Designing a minibinder against an iron-sulfur protein

Our starting design is a minibinder of 63 residues with three helices: MDFEDFLEELSKILDINIDFKRLNIKDFIIKLLAAFEKKKKKISRKTFKKLFDKEMKEYYKYF

Its target is an iron-sulfur protein: MNGSGALDALIEGESERVAAAYGRRPRRDVAASRFLHHYLWSVGLLFTGPWYLAGRVPRVPLDRLTADPATGAFTLDARGLECGPNGDGPGGDGPGGNEPEVVRDAVAEHVGPVLEAFGPRVRRGPRALWGMATDDLASGLWFLGRARGEEERGIRAATALLPGGTAPFPGAAAFRVLRGPSGTPHPTRTRLGCCLYYAITPDEPCLTCPRVTDGERLRRLERS

Co-folded model of the target and the binder:
Amino acid sequence: MNGSGALDALIEGESERVAAAYGRRPRRDVAASRFLHHYLWSVGLLFTGPWYLAGRVPRVPLDRLTADPATGAFTLDARGLECGPNGDGPGGDGPGGNEPEVVRDAVAEHVGPVLEAFGPRVRRGPRALWGMATDDLASGLWFLGRARGEEERGIRAATALLPGGTAPFPGAAAFRVLRGPSGTPHPTRTRLGCCLYYAITPDEPCLTCPRVTDGERLRRLERS
Amino acid sequence: MDFEDFLEELSKILDINIDFKRLNIKDFIIKLLAAFEKKKKKISRKTFKKLFDKEMKEYYKYF
Repeated sequence: MNGSGALDALIEGESERVAAAYGRRPRRDVAASRFLHHYLWSVGLLFTGPWYLAGRVPRVPLDRLTADPATGAFTLDARGLECGPNGDGPGGDGPGGNEPEVVRDAVAEHVGPVLEAFGPRVRRGPRALWGMATDDLASGLWFLGRARGEEERGIRAATALLPGGTAPFPGAAAFRVLRGPSGTPHPTRTRLGCCLYYAITPDEPCLTCPRVTDGERLRRLERS
Repeated sequence: MDFEDFLEELSKILDINIDFKRLNIKDFIIKLLAAFEKKKKKISRKTFKKLFDKEMKEYYKYF
């Protein structure tokens, strides 16, 4: 298996970074899960960022991406790579330049071998791993929308990318709005799978945790 | 379109050099967002990078 020692070095690097930040080393599967989330979130944005902003979809072979075990940084050799299907001029107004299926295919082709290699290390099967990819792509597009002051557009893009039933992605972005006594609308979603962040910070699970009730989720959103 | 052509467009908008051989992914996303904000809202790249870094520190709250 190519890269087996390389993946273990990346997981050890993540363990060291968590220990430095939080004062204790995580279990190895928690470190592997945390690294895999960083990978999926960062690499997801490599594909969804150009699509969301410019309607372009890069095609990136996995061997063009390098991860530094010491820092966790991801570096791309972009020389000679394609960026988007032919036939259209540059998309200047967001994701309307390419179909969501094109983005899903580009992502799946790149991340598929990585998910397969990480399965034993995070002790999860293919459906759970592709659920993580779905969650991190949706979170990434949600973030892009917030970063541009257009949260609703980011939510629509994530929903268009991940409507549900689009193998290998097992679920939908599935955003919804919660309202409490304040009447303020709070867009949110429920993750398809647990991110294991509670193993590092046990006092507070992630905001989108599937084990949290909508009542608790709303109370946390209203405290902000 | 060649991805290098896309990166050259970003370089031109931001008036910077981009190393096509060793493109840091986080920096690429920051530059991409900055380029489109410069065309739209004229927010400085430095200001946007500060906001982006702040959001990255809290991103796991929204997993």

The binder's first two helices cover a largely hydrophobic surface around target L46, P50, L53 and L76, while the stretch connecting them hydrogen-bonds to the backbone of a target strand. The third helix lies against target W41 and F143, and the tail reaches toward target L207. All structures and binding outcomes here are computed rather than measured. Mutations always refer to the binder, and each mutant is compared with the working design, the best so far.

1. Can you tell me whether L23F/Y62L binds more tightly or more loosely than the starting design? Prediction: far more loosely. Binder L23 originally rests against target L76, and binder Y62 against target W142, R146 and L207. The mutant cannot be placed reliably, so contacts cannot tell us which mutation is responsible. We keep the starting design.

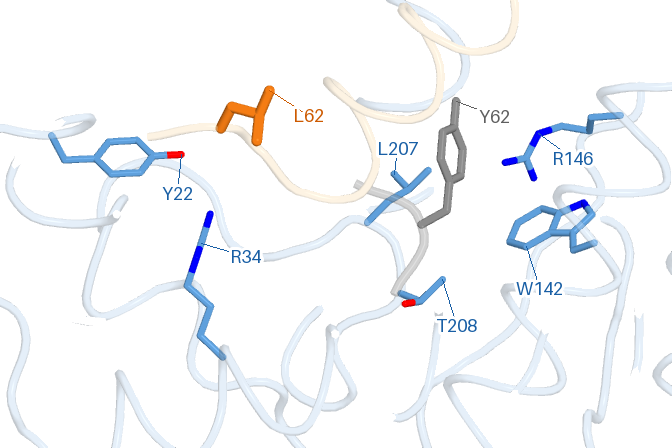
Y62L overlaid on the earlier pose, with the old side chain gray, the new one orange, and target residues including W142, R146 and L207 blue. Throughout, dashed lines are the polar contacts of just the one model drawn; the text counts only contacts that most of the models share.

2. Does L32I/Y62S reduce binding? Prediction: no, binding holds. Isoleucine covers target G49, P50 and L53 as leucine does, while serine gives up the tyrosine's packing. That ring seems dispensable, which casts suspicion on L23F in the first mutant. A tie leaves the working design unchanged.

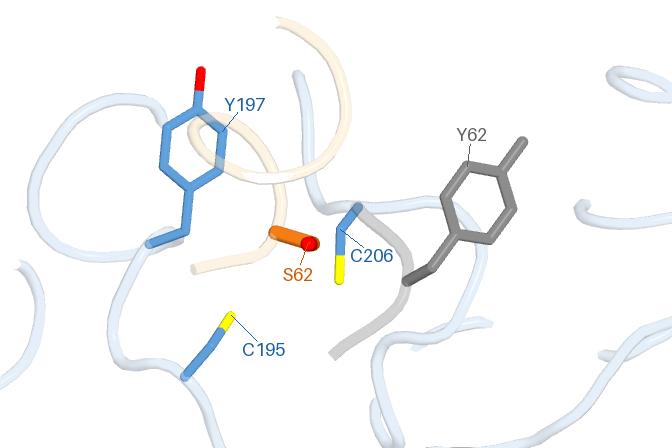
Y62S near target C195, Y197 and C206, with the old binder overlaid on the new pose.

3. Does I25L/Y62G weaken binding? Prediction: no, it looks unaffected. In the second helix, binder L25 keeps the isoleucine's hydrophobic partners, target L46, L65, F74 and L76, and adds target V43. The tail again tolerates losing its tyrosine. Neither mutation is kept.

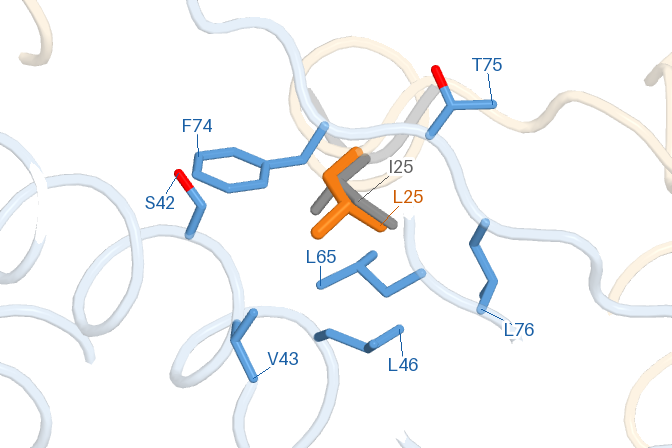
I25L among target V43, L46, L65, F74 and L76.

4. Would you expect L32M/F52Y to destabilise the complex? Prediction: no, it is likely stabilised. Binder M32 still meets target G49, P50 and L53, and binder Y52, in the third helix, still meets target F143. Elsewhere, binder Y60 gains a hydrogen bond to target R34. Flexible methionine may fit better, but the unchanged partners leave the cause unclear. Both mutations enter the working design.

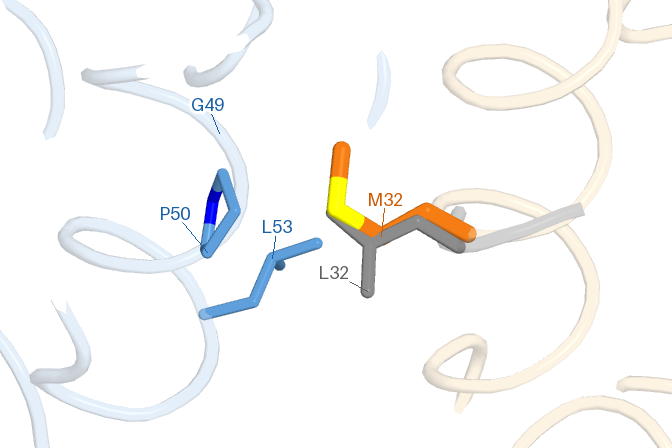
L32M beside target G49, P50 and L53.

5. Is the interaction likely to be reinforced by I25L/Y60F? Prediction: no, it is likely left as is. Binder L25 trades target L65 for V43. Without its hydroxyl, binder residue 60 bonds to target R34 through the backbone, and its ring shifts to target H37, H38 and W41, perhaps offsetting the packing it leaves behind. We adopt neither mutation.

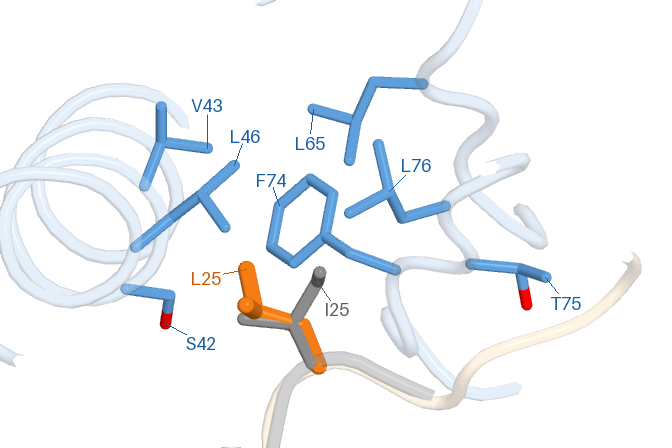
I25L with target S42, V43, L46, L65 and F74.

6. Would you say F3M/F28K/Y62R/F63D tightens or loosens binding? Prediction: it loosens it greatly. No dependable pose emerges. In the working design, binder F3 nestles among target P58, A78, L81 and C83, and binder F28 covers target L46 and P50. A charge on that greasy surface is plausibly costly, but two tail aromatics vanish too, so blame cannot be assigned. We discard the mutant.

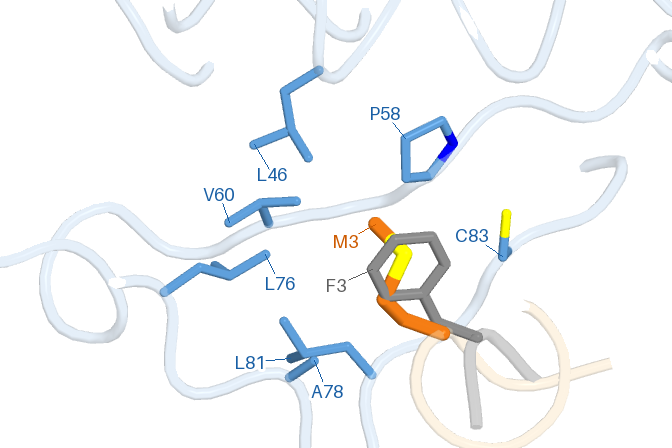
F3M near target P58, A78, L81 and C83.

7. Does Y62G/F63I reduce binding? Prediction: no, it stays about level. Glycine gives up contact with target W142 and R146, and the binder's last residue moves from target W41 and S139 to R34. The tail appears able to settle in several ways. The working design stands.

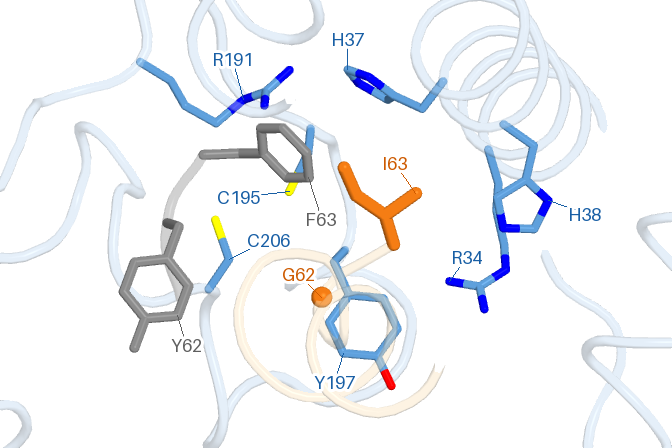
Y62G/F63I near target R34, C195 and Y197, with the old binder overlaid on the new pose.

8. Does D2K/E55Y/Y62N/F63I weaken binding? Prediction: no, it seems unchanged. Binder K2 forms a salt bridge with target E82, while binder Y55 exchanges the glutamate's bridge to target R146 for a hydrogen bond to target W41. The new tail touches target H37, S139 and C195. Gains and losses may cancel, and nothing is carried forward.

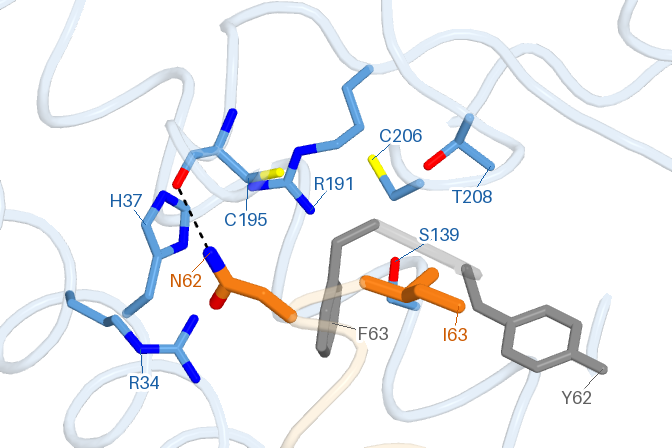
Y62N/F63I with target H37, S139 and C195.

9. Would you expect F20P/Y62G to destabilise the complex? Prediction: no, it likely becomes more stable. Binder P20 preserves the backbone bond to target A78 and adds contact with target R79, while binder G62 bonds to target R34. Proline may stiffen the connecting loop in a useful shape. Earlier ties involving Y62G point toward it, though it is not tested alone. We keep both mutations.

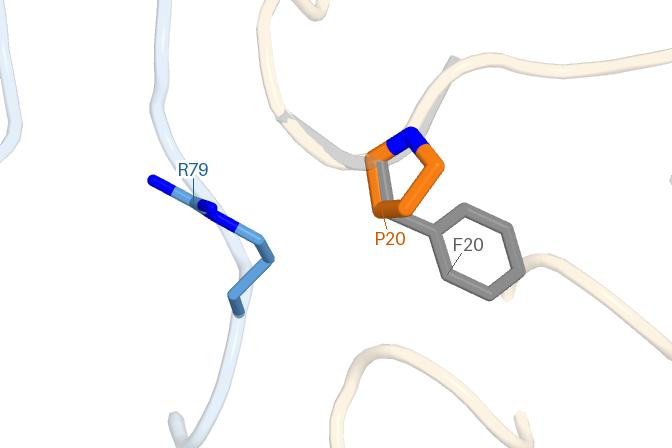
F20P beside target R79.

10. Is L23E/M32V/F48L/Y60A likely to reinforce the interaction? Prediction: no, it likely undermines it severely. Binder E23 keeps its backbone bond to target L76 but loses the leucine's packing. The smaller binder V32 withdraws from target G49 and P50, and binder L48 from target A147. Alanine forfeits the tyrosine's hydrogen bonds to target D136, S139 and R191. Several losses probably add up, and we reject the set.

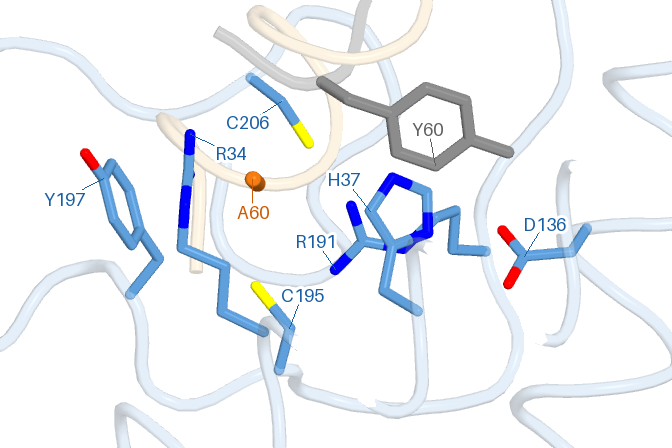
Y60A near target R34, H37, D136 and R191.

11. Can you tell me whether D2K/I43K/Y60M/F63I binds more tightly or more loosely? Prediction: more tightly than the working design. Binder K2 pairs with target E82, replacing a like charge, and binder K43 reaches from a loop to the backbone of target A147, where isoleucine makes no lasting contact. Binder M60 lies along target R34, H37 and H38, while binder I63 hardly engages. Since D2K and F63I also appear in a tie, the other two may matter more, but none is isolated. All four go forward.

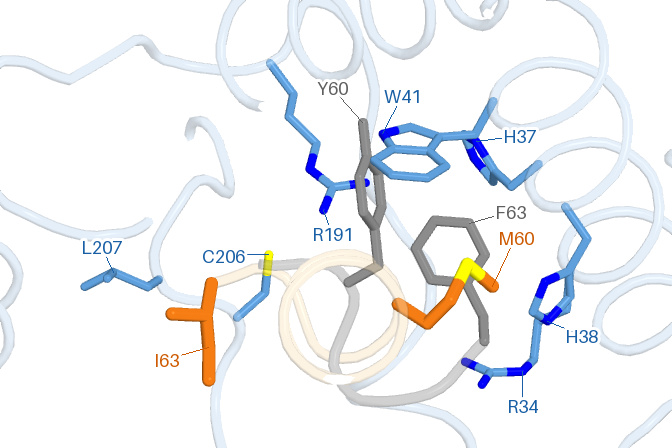
Y60M/F63I with target R34, H37, H38, R191 and L207.

12. Does M1N/R22F/K39T/I63S reduce binding? Prediction: no, binding holds. Binder N1 loses the methionine's packing but retains the backbone bond to target C83, and binder F22 settles against target T75. Binder positions 39 and 63 make little contact before or after, which may explain their tolerance. We keep the working design.

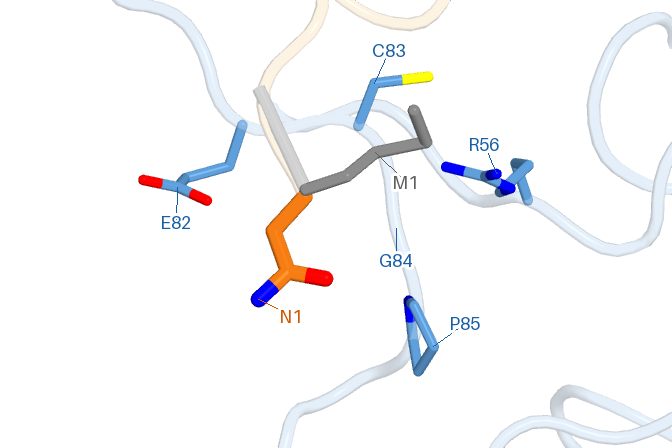
M1N near target R56, E82 and C83.

13. Does K2S/L33A/F36G/E55Y weaken binding? Prediction: yes, sharply. In the second helix, binder L33 spans target L53, F143, L144, A147 and R148, a patch that alanine only grazes. Glycine removes the ring lying on target A54, and the salt bridges to target E82 and R146 both disappear. Lost packing and lost charge pairing could each contribute. We drop this mutant.

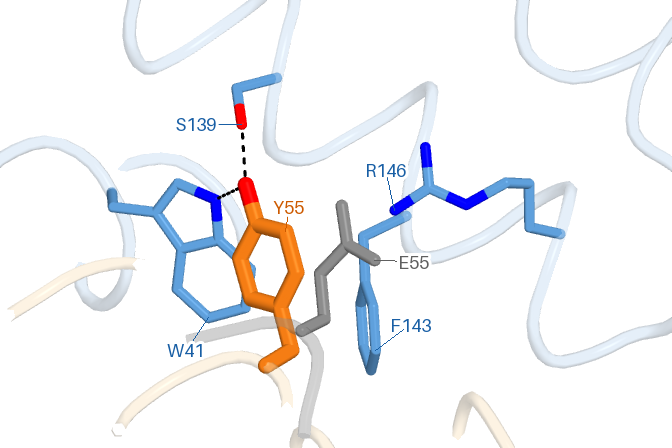
E55Y beside target W41, F143 and R146.

14. Would you expect I25L/L33A to destabilise the complex? Prediction: yes, it is likely destabilised. Binder L25 remains against target L46 and F74, whereas binder A33 gives up the leucine's packing and offers only a backbone bond to target R148. Because I25L appears in two ties, the shortened residue 33 is the likelier cause. Neither is retained.

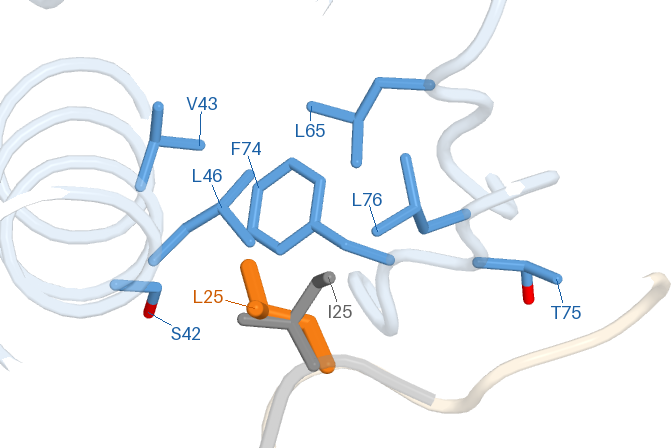
I25L amid target S42, V43, L46 and F74.

15. Is the interaction likely to be reinforced by M1I/E4A/I29F/E55K? Prediction: no, it is likely undermined. Binder I1 adds a backbone bond to target G84, and binder F29 extends to target F143 and L144. However, binder A4 lets go of target R79 and G80, and binder K55 cannot form the salt bridge with target R146. These losses may outweigh the added contacts. We set the mutant aside.

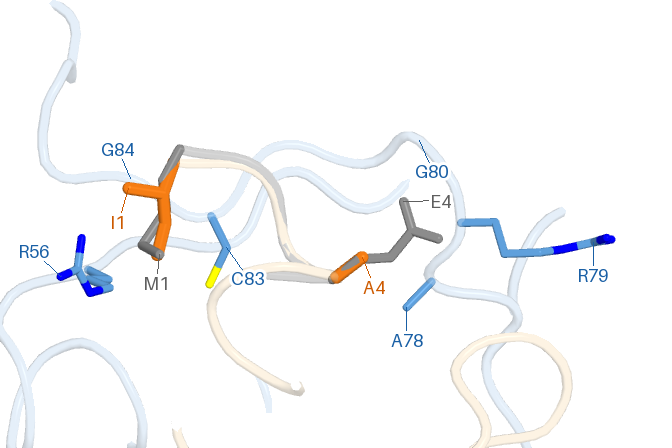
M1I/E4A with target R56, R79, G80, C83 and G84.

16. Would you say L33A/M60Y binds more tightly or more loosely? Prediction: much more loosely. Alanine again vacates the patch around target L53 and L144, and the restored tyrosine leaves target R34, H37 and H38 for W41. The drop exceeds that of mutant 14, hinting that methionine suits position 60 better in this setting. The working design stays.

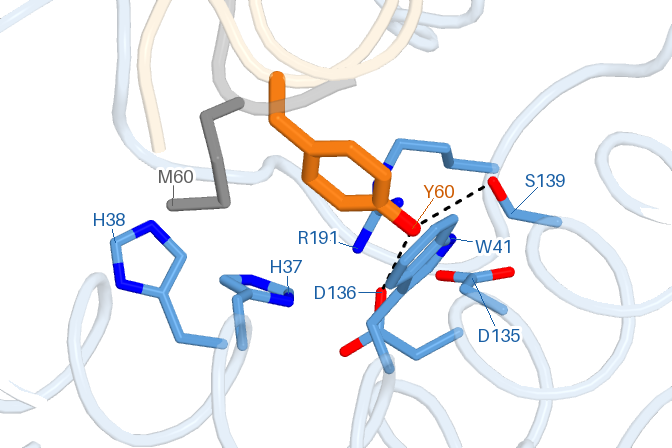
M60Y near target H37, H38 and W41.

17. Does L23I/K39H reduce binding? Prediction: no, it is about the same. Binder I23 preserves both the backbone bond and the side-chain contact with target L76, so a similar aliphatic residue seems to serve. Binder H39 gains a bond to the backbone of target R148 without evident benefit. We take neither.

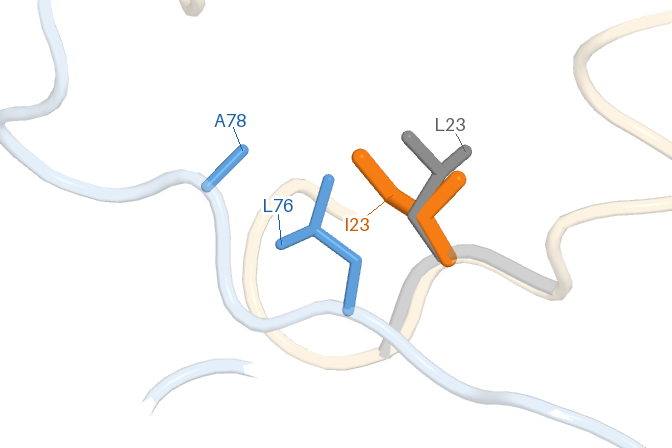
L23I beside target L76 and A78.

18. Does L23K/M60L weaken binding? Prediction: yes, greatly. Binder L60 keeps most of the methionine's contacts, including target H37 and H38. Binder K23, like glutamate earlier, holds the backbone bond to target L76 but loses the packing. That parallel suggests position 23 needs hydrophobic contact, although neither charge is tested alone. We reject the pair.

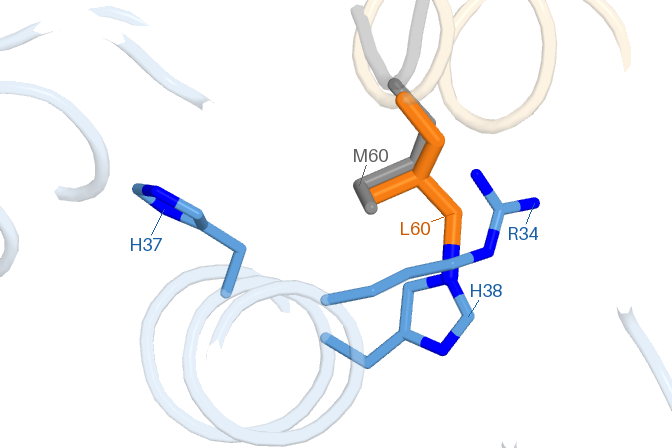
M60L with target R34, H37 and H38.

The best design is mutant 11, which carries D2K/F20P/L32M/I43K/F52Y/Y60M/Y62G/F63I and is predicted to bind far better than the start, with a confidently modelled interface: MKFEDFLEELSKILDINIDPKRLNIKDFIIKMLAAFEKKKKKKSRKTFKKLYDKEMKEYMKGI

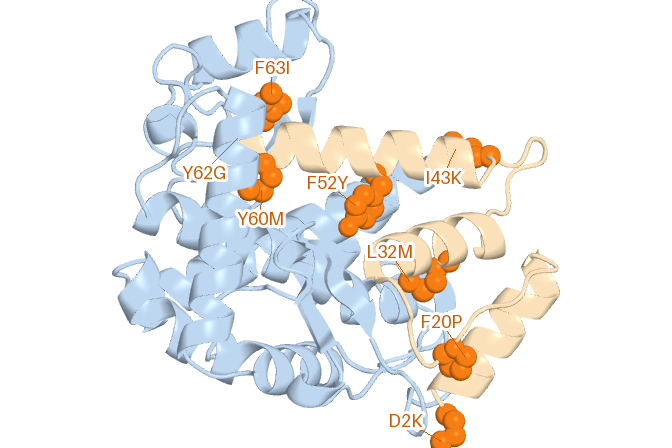
The final complex, with the target pale blue, the binder pale orange, and side chains that differ from the start as orange spheres.

What, then, does this target want? The predictions favor a hydrophobic binder face, with aromatics at 3 and 28, leucine or isoleucine at 23 and 25, and leucine at 33. Backbone hydrogen bonds to target F74, L76, A78, L81 and C83 line its edge. Binder Y52, E55 and Y59 cover the region around target W41 and F143, with the glutamate pairing with target R146. Lysines at binder 2 and 43, proline at 20, methionines at 32 and 60, and tyrosine at 52 are favored too, though only as parts of combinations, while positions 62 and 63 accept varied side chains.

The predictions argue against a charge or a bulky ring at binder 23 and against alanine at 33. Less certainly, they also discourage lysine at 28 or 55 and stripping the side chains from 4 or 36.